# Minibinder variants against a putative bacterial nucleotide hydrolase

Target, a putative bacterial 2'-deoxynucleoside 5'-phosphate N-hydrolase 1 (possibly a single domain): MKIYFSGAISGGRQRQPLYQRMVAFLKDMGEEVLSEHVAHAQVLQQEAQLSAAEIFRRDLSLVASSDGLLAEVSTPSLGVGYEIAIALQHRRPVLCLCEQGIFLTRMLTGNPDPNLAVRFYAQEAEWQEEIRRFHRRLYDNQPVSSG

Starting binder, 63 residues: SVDLFKVLAMAYAMTYEAYLQYGEENPAIRKEYEDFSEFFAPVLEYARKNYPEEYEFFMRLLQ

Backbone model:
């Protein structure tokens, strides 16, 4: 399955090691991860050589081609919000993971879209279990041929 | 379309939250929010007139 990973690039890269662990966990489950570059320490430097339009088109195309989206939303971001909404418009399963105790916009927690799951975690084992649950959901709903 | 409004409304909610949390110490986040807010204002006014239920739902959730 192709999973788009979404996480904040700006706003302080303090969660970058967490993004790396989440991407590694997905890969260990046998998934192809789109946009794993968000977990890279040098993503801001890498993207400085692209125009904003080139970055936008790349990311939109990757979201549209994905089978599901995993977003780490503890650090809020314009781009993460856009990517979540685009995945939902394409009727893709979306999992949003947020650190427990962080305020999360009601545009996510109050969103009735059946494809959207919002989950809070305090420990690594908790977000690992939520990713496993998300993974099982993707495969249970997988079409016979993935076009 | 109402689908475009929903996408832009989600993006706005996330950048608004980023601005509230980091806007004072992060000029890039502040500028991103300010630029998107200026862009989004006419979109929001259009939604108020043409998609009043979705507009009211968005406004309740943003509070």
């Amino acid at each position: 399955m192709k999973i788009y990973f979404s996480g904040a690039i700006s706003g302080g890269r303090q969660r970058q090691p967490l993004y790396q662990r989440m991407v590694a966990f997905l890969k260990d489950m046998g998934e192809e991860v789109l946009s794993e570059h968000v977990a890279h320490a040098q993503v801001l430097q890498q993207e400085a050589q692209l125009s904003a339009a080139e970055i936008f088109r790349r990311d939109l195309s990757l979201v549209a081609s994905s089978d599901g989206l995993l977003a780490e939303v503890s650090t809020p971001s314009l781009g993460v919000g856009y990517e979540i909404a685009i995945a939902l418009q394409h009727r893709r399963p979306v999992l949003c993971l947020c650190e427990q105790g962080i305020f999360l916009t009601r545009m996510l927690t109050g969103n009735p879209d059946p494809n959207l799951a919002v989950r809070f975690y305090a420990q690594e084992a908790e977000w690992q279990e939520e990713i496993r649950r998300f993974h099982r959901r993707l495969y249970d709903n997988q079409p016979v041929s993935s076009g | 379309s109402v689908d475009l409004f929903k996408v832009l409304a989600m993006a706005y909610a996330m950048t608004y939250e980023a601005y509230l949390q980091y806007g004072e110490e992060n000029p890039a986040i502040r500028k991103e929010y300010e630029d998107f807010s200026e862009f989004f204002a006419p979109v929001l006014e259009y939604a108020r007139k043409n998609y009043p239920e979705e507009y009211e739902f968005f406004m309740r959730l943003l509070q």

The site combines a helical, largely nonpolar target surface (Leu78, Gly81, Tyr82, Ala85, Met107, Leu108) with loop residues such as Gly11, Pro76 and Phe103. The binder lays its first helix across this surface. Its second helix meets target Leu78, and its third meets target Arg106 and Met107.

All structures and effects on binding described here come from computer prediction, not from experiment. Each variant is built from and compared with the parent sequence, meaning the best design at that point.

## 1. p.Glu32Met

With p.Glu32Met in place, predicted binding falls. Both side chains rest against target Leu78 from the binder's second helix, so the contacts do not explain the loss. Methionine looks like a natural partner for leucine, but glutamate may already supply enough nonpolar surface through its stem while its charged tip suits the solvent. The parent is kept.

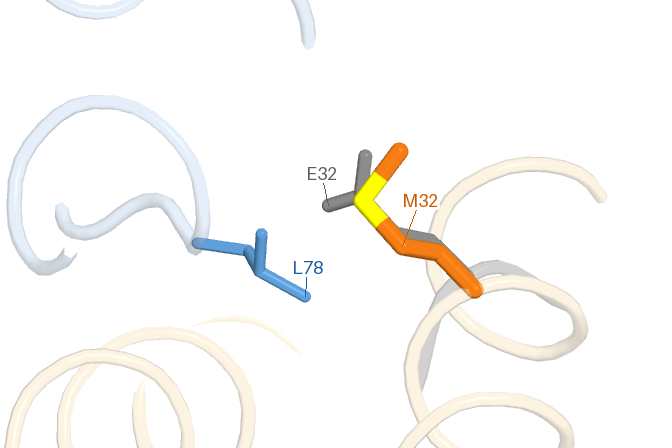
Substitution p.Glu32Met beside target Leu78, with the old side chain gray, the new one orange and target residues blue. Here and below, any dashes link polar atoms that lie close in one sampled model; the description keeps to bonds found in a majority of the models.

## 2. p.Glu17Gly and p.Ala18Arg

Carrying p.Glu17Gly and p.Ala18Arg, the design is predicted to bind more weakly than the parent sequence. In the first helix, Arg18 hydrogen-bonds to the target backbone at Ser10, Gly11 and Pro76, whereas Gly17 gives up target Phe103 and only grazes Pro76. Binder Ala11 and Ala13 gain contacts, but Thr15 and Glu32 leave target Leu78, and Ile29 leaves target Gly11. The arginine may shift the binder, or the glycine may loosen its helix. Neither is kept.

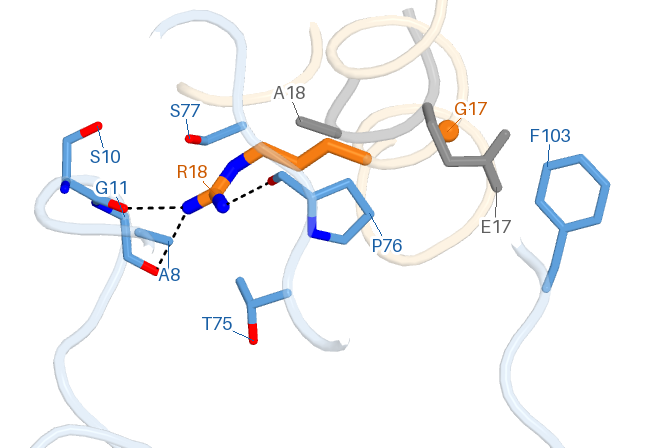
Substitutions p.Glu17Gly and p.Ala18Arg near target Ser10, Gly11, Pro76 and Phe103.

## 3. p.Glu32Asp and p.Leu61Phe

When p.Glu32Asp and p.Leu61Phe are introduced, the modelled complex is much weaker, and the binder has no reliable placement. In the parent, Glu32 touches target Leu78, and third-helix Leu61 lies against target Arg106 and Met107. Aspartate could bring charge too close to the leucine, or phenylalanine could be too bulky, but the variant cannot separate these possibilities. The parent stands.

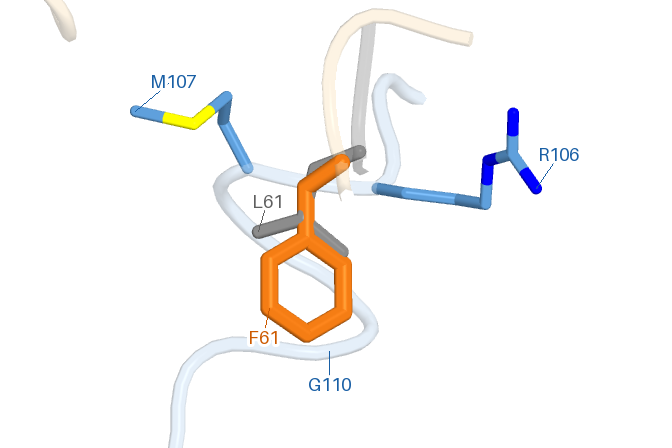
Substitution p.Leu61Phe with target Arg106, Met107 and Gly110.

## 4. p.Asn26Asp and p.Phe57Leu

Introducing p.Asn26Asp and p.Phe57Leu raises the binder's predicted affinity. Asn26, in the loop after the first helix, only skims target Gly11, but Asp26 forms a salt bridge with target Arg13. In the third helix, Leu57 settles against target Pro112, which phenylalanine hardly reaches. Binder Tyr22 also gains target Arg13 and Pro76, and Leu61 gains target Gly110, while Ile29 loses target Gly11. Charge pairing and a closer nonpolar fit could each contribute. Both substitutions enter the parent sequence.

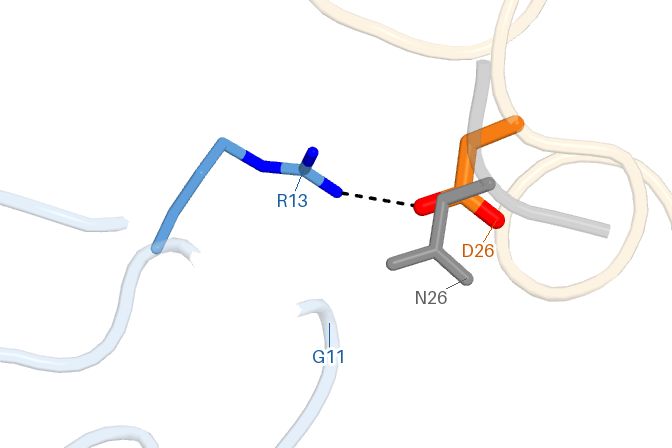
Substitution p.Asn26Asp near target Gly11 and Arg13.

## 5. p.Asp3Gly

In silico, p.Asp3Gly should raise affinity for the target. Asp3, near the start of the first helix, sits against target Gln89, and glycine leaves only a trace of that contact. Nothing new forms to explain the gain. Perhaps holding a carboxylate there costs more in lost hydration than the contact returns. Gly3 is carried forward.

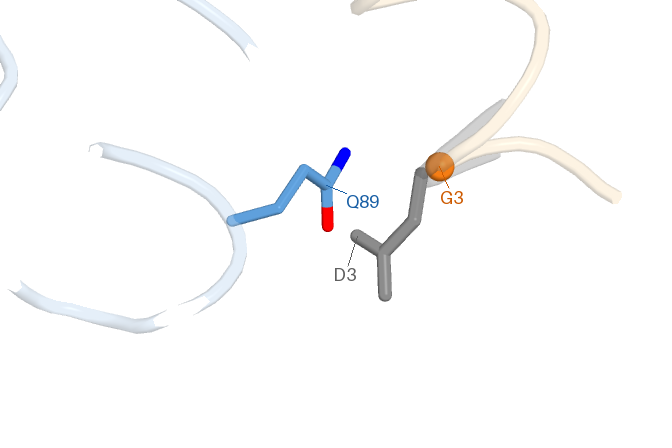
Substitution p.Asp3Gly beside target Gln89.

## 6. p.Thr15Asn

As far as predicted binding goes, p.Thr15Asn is neutral. Asparagine touches target Leu78 as threonine does, although neighboring binder Met14 loses target Pro76. This first-helix position appears not to need threonine's branched shape. The parent keeps Thr15.

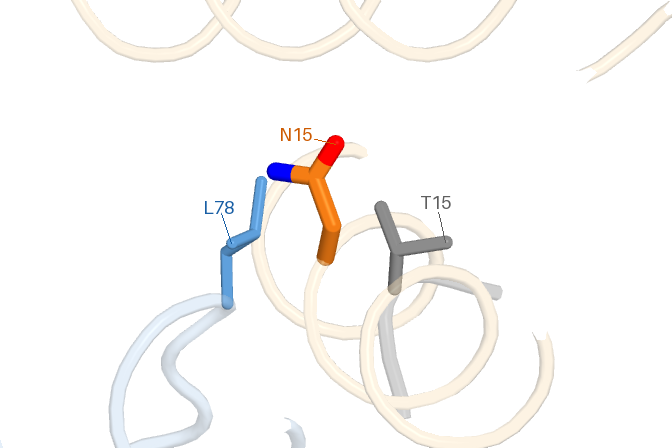
Substitution p.Thr15Asn beside target Leu78.

## 7. p.Ala13Ser

With p.Ala13Ser in place, computed binding drops. Serine retains alanine's contact with target Met107 and adds Thr105, while binder Ala11 loses target Leu78. The new hydroxyl makes no hydrogen bond to the target, so it may be an unsatisfied polar group against a nonpolar surface. Serine also favors a helix less than alanine does. Ala13 stays.

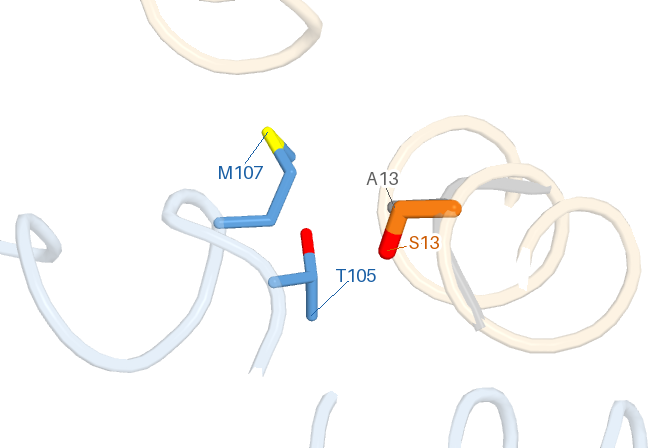
Substitution p.Ala13Ser with target Thr105 and Met107.

## 8. p.Glu32Tyr

Carrying p.Glu32Tyr, the design is expected to bind far more weakly than the parent sequence. Glutamate lies against target Leu78, but the tyrosine variant yields no trustworthy complex to inspect. The ring may not fit there. Since methionine also fares worse, size alone is an unlikely explanation, and glutamate's combination of reach and charge may matter. Glu32 is retained.

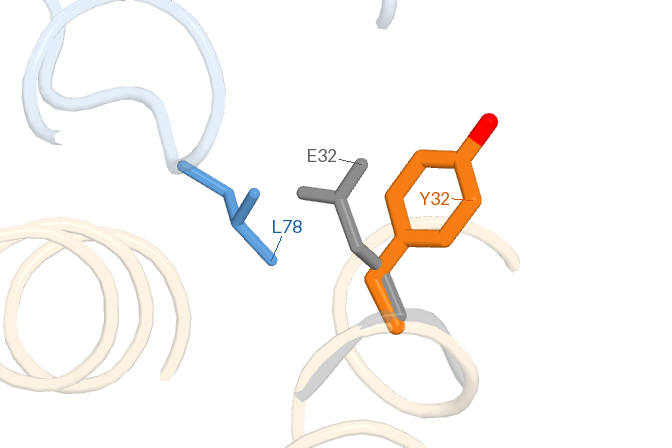
Substitution p.Glu32Tyr, drawn on the parent's pose beside target Leu78.

## 9. p.Leu4Glu and p.Leu8Asn

When p.Leu4Glu and p.Leu8Asn are introduced, the predicted complex is tighter. Neither first-helix leucine has a lasting target contact. Asn8 now hydrogen-bonds to target Tyr82 and Glu4 brushes target Gln89, while binder Ala11 loses target Leu78. An amide is a good partner for a tyrosine hydroxyl, and removing idle nonpolar surface may also help, so the credit is shared. Both join the parent sequence.

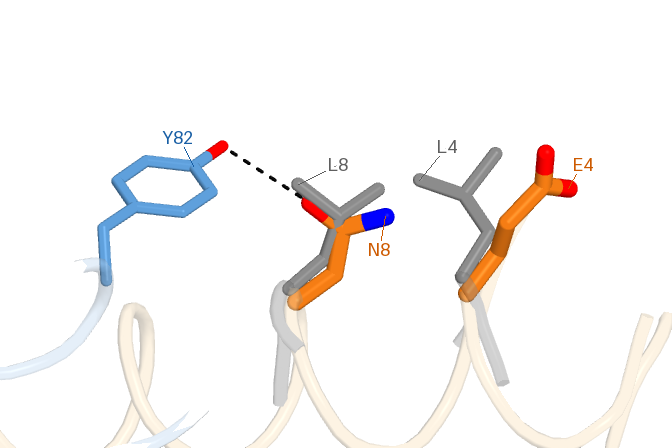
Substitutions p.Leu4Glu and p.Leu8Asn, with target Tyr82.

## 10. p.Glu17Ala and p.Leu20Lys

Introducing p.Glu17Ala and p.Leu20Lys leaves predicted affinity about where it was. Ala17 keeps target Pro76 but no longer reaches Phe103, and position 20 has no consistent target contact with either side chain. Binder Leu61 also loses its backbone hydrogen bond to target Arg106. Both lost interactions seem dispensable here. The parent is unchanged.

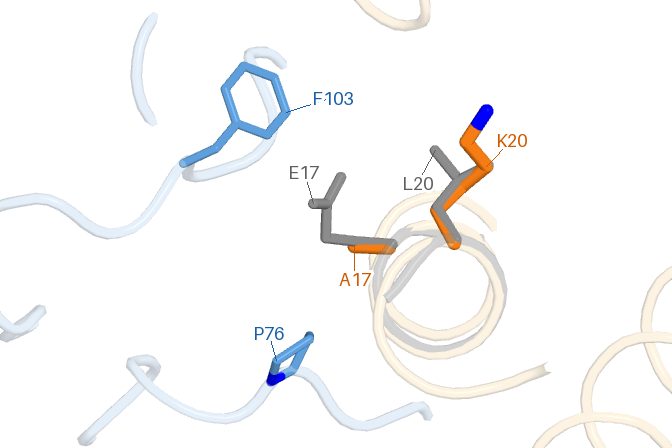
Substitutions p.Glu17Ala and p.Leu20Lys, with target Pro76 and Phe103.

## 11. p.Thr15Leu and p.Leu61Ala

In silico, p.Thr15Leu and p.Leu61Ala together should not alter affinity much. Leu15 maintains the contact with target Leu78. Ala61 still touches target Arg106 and Met107 but loses Gly110 and the backbone hydrogen bond to Arg106, while binder Glu17 gains target Thr105. Both positions may be tolerant, or a gain at one may offset a loss at the other. Neither substitution is adopted.

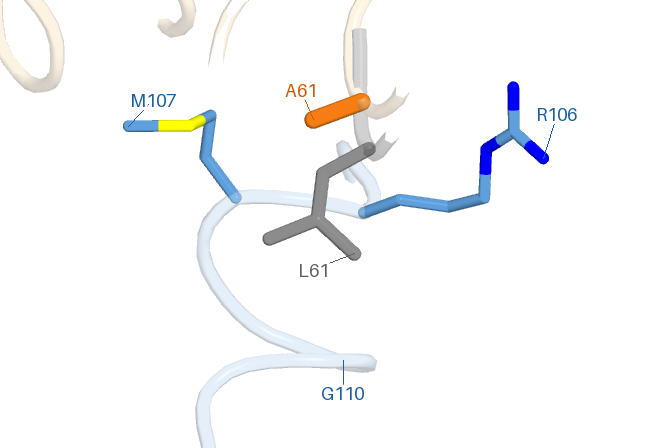
Substitution p.Leu61Ala with target Arg106, Met107 and Gly110.

## 12. p.Glu17Val and p.Gln21Val

For predicted binding, the pairing of p.Glu17Val and p.Gln21Val is strongly detrimental, and the model cannot place the binder with confidence. The parent residues, a helical turn apart, both meet target Pro76, and Glu17 also meets Phe103. Since alanine is tolerated at 17, losing glutamate is probably not the whole cause. Valine branches close to the backbone, and two of them could strain the helix or crowd the target loop. The parent stands.

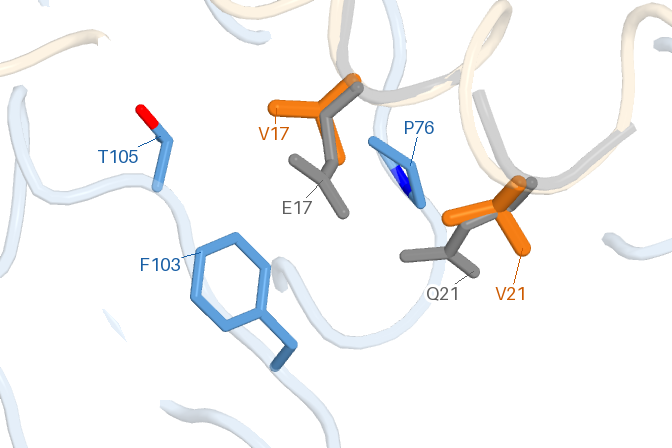
Substitutions p.Glu17Val and p.Gln21Val, drawn on the parent's pose with target Pro76, Phe103 and Thr105.

## 13. p.Ala11Met and p.Tyr22Asn

With p.Ala11Met and p.Tyr22Asn in place, modelled binding stays level. Met11 keeps target Tyr82 and extends to Leu78, and binder Glu17 gains target Thr105. Asn22 abandons target Arg13 and Pro76, coming only faintly near Gly11. The Asp26 salt bridge disappears, as do the contacts of binder Asn8 and Phe36 with target Tyr82. Methionine's added nonpolar contact may compensate, or the lost interactions may be worth less than they look. The parent is kept.

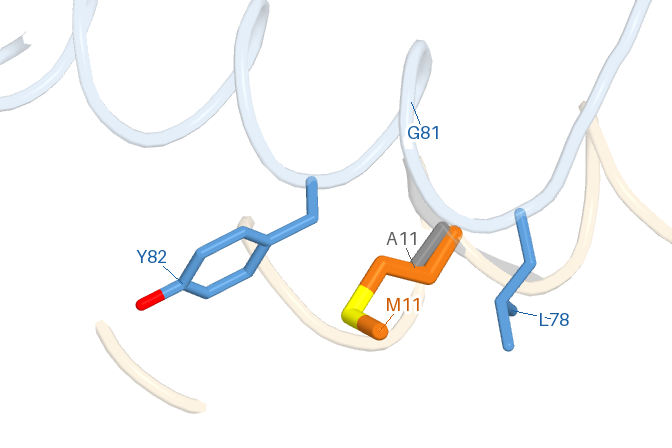
Substitution p.Ala11Met with target Leu78, Gly81 and Tyr82.

## 14. p.Ala11Ser and p.Met14Tyr

Carrying p.Ala11Ser and p.Met14Tyr, the design is predicted to be a far weaker binder, with no dependable bound arrangement. In the parent, Ala11 touches target Tyr82, and Met14 nestles among target Val73, Pro76, Val80, Gly81 and Leu108. A rigid tyrosine may not fit where flexible methionine does, although the serine could also contribute. Neither is kept.

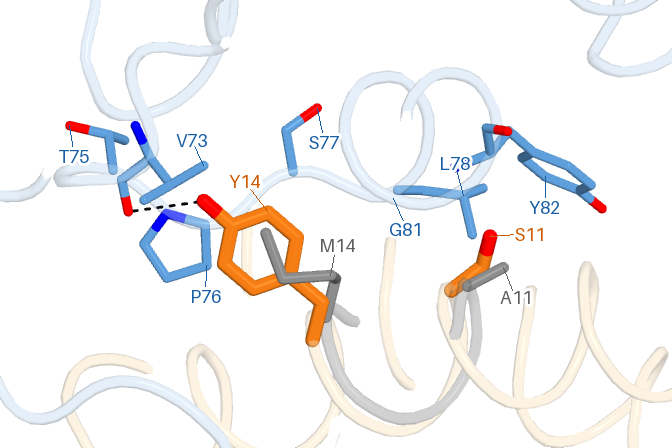
Substitutions p.Ala11Ser and p.Met14Tyr near target Val73, Pro76, Leu78, Gly81 and Tyr82.

## 15. p.Glu17Asp and p.Phe58Tyr

When p.Glu17Asp and p.Phe58Tyr are introduced, the computed complex is weaker. Asp17 keeps target Pro76 but loses Phe103, and third-helix Tyr58 touches target Met107 as phenylalanine does. Binder Leu62 gains Met107, while Leu61 loses its backbone hydrogen bond to target Arg106. The same losses are tolerated in variant 10, so they explain little. Aspartate's poor helix propensity or tyrosine's added hydroxyl may be responsible. The parent remains.

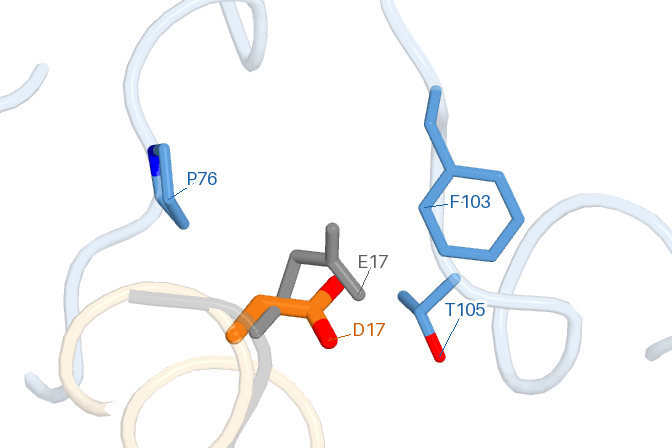
Substitution p.Glu17Asp with target Pro76, Phe103 and Thr105.

## 16. p.Leu20Lys

Introducing p.Leu20Lys alone preserves the predicted affinity. Neither side chain engages the target consistently, which probably explains why this first-helix position accepts a charge. The result also suggests that p.Glu17Ala is close to neutral in variant 10. The parent keeps Leu20.

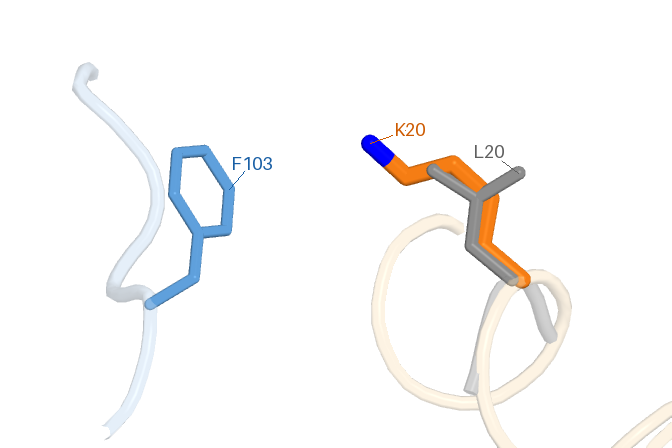
Substitution p.Leu20Lys, with target Phe103.

## 17. p.Met14Arg

In silico, p.Met14Arg should lower affinity sharply. Arginine still touches target Pro76, Gly81 and Leu108, but loses Val80 and trades nonpolar contact with Val73 for a hydrogen bond to its backbone. Binder Glu17 gains a hydrogen bond to the backbone of target Thr105, while Tyr22 and Asp26 disengage from target Arg13. The new bonds probably cannot repay the cost of burying a charge in a nonpolar pocket. Together with variant 14, this suggests a need for a flexible, uncharged side chain. Met14 stays.

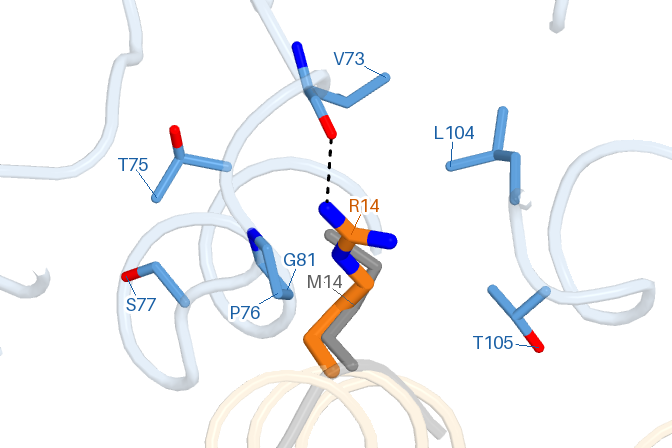
Substitution p.Met14Arg among target Val73, Pro76, Gly81 and Thr105.

## 18. p.Tyr22Val and p.Leu57Phe

As far as predicted binding goes, combining p.Tyr22Val and p.Leu57Phe is highly detrimental. Val22 loses target Arg13 and Pro76, and the Asp26 salt bridge goes too. The restored Phe57 touches target Pro112, but binder Leu61 loses target Gly110. Variant 13 tolerates losing the Arg13 contacts, though with Met11 present. Here the lack of compensation, valine's branching or phenylalanine's bulk could each matter. Neither substitution is adopted.

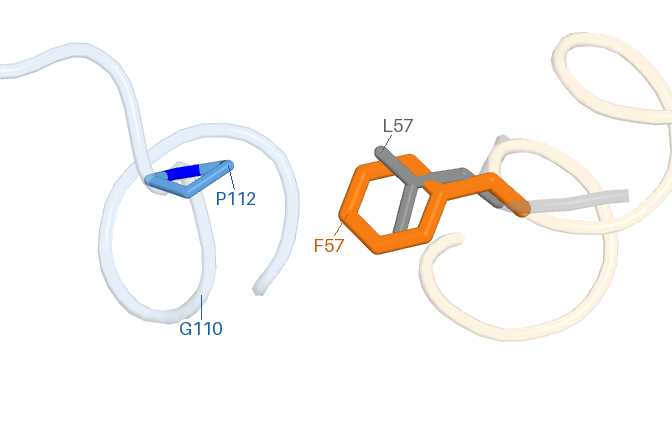
Substitution p.Leu57Phe with target Gly110 and Pro112.

## The resulting design

The best design is variant 9, which carries p.Asp3Gly, p.Leu4Glu, p.Leu8Asn, p.Asn26Asp and p.Phe57Leu. It is predicted to bind far better than the starting design, and its interface is modelled with confidence.

Final sequence: SVGEFKVNAMAYAMTYEAYLQYGEEDPAIRKEYEDFSEFFAPVLEYARKNYPEEYELFMRLLQ

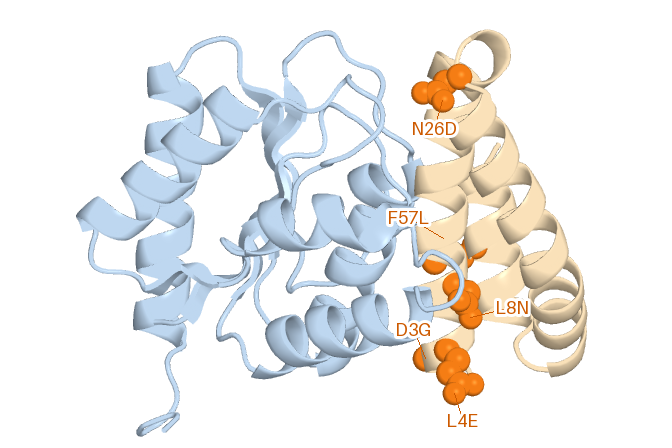
The whole final complex, with the target pale blue, the binder pale orange and side chains that differ from the start shown as orange spheres.

## What the predictions favor against this target

The predictions favor a nonpolar core carried by the binder's first helix. Met14 fills the pocket around target Val73, Val80 and Leu108, and Ala13 offers a small nonpolar face to target Met107. Binder Val7, Met10 and Phe36 also cover the helical surface, though they are never varied. On the second helix, glutamate at 32 is preferred beside target Leu78 over every alternative tried.

At the edges, the model favors glycine at binder position 3, Glu4 together with an Asn8 that bonds to target Tyr82, and Asp26 near target Arg13 together with Leu57 against target Pro112. Tyr22 appears to support the salt bridge, which vanishes whenever that tyrosine is replaced. Binder positions 15 and 20 are tolerant, and Met11, Ala17 and Ala61 are each accepted in combination with another change.

The clearest things to avoid are arginine at 14, serine at 13, and methionine or tyrosine at 32. Tyrosine at 14 or 58, phenylalanine at 61, aspartate at 32, arginine at 18, glycine or aspartate at 17, and valine at 17, 21 or 22 are suspect, but are tested only in pairs. Added hydrogen bonds do not by themselves improve predicted binding, and they are most promising at the rim, where they leave the nonpolar core intact.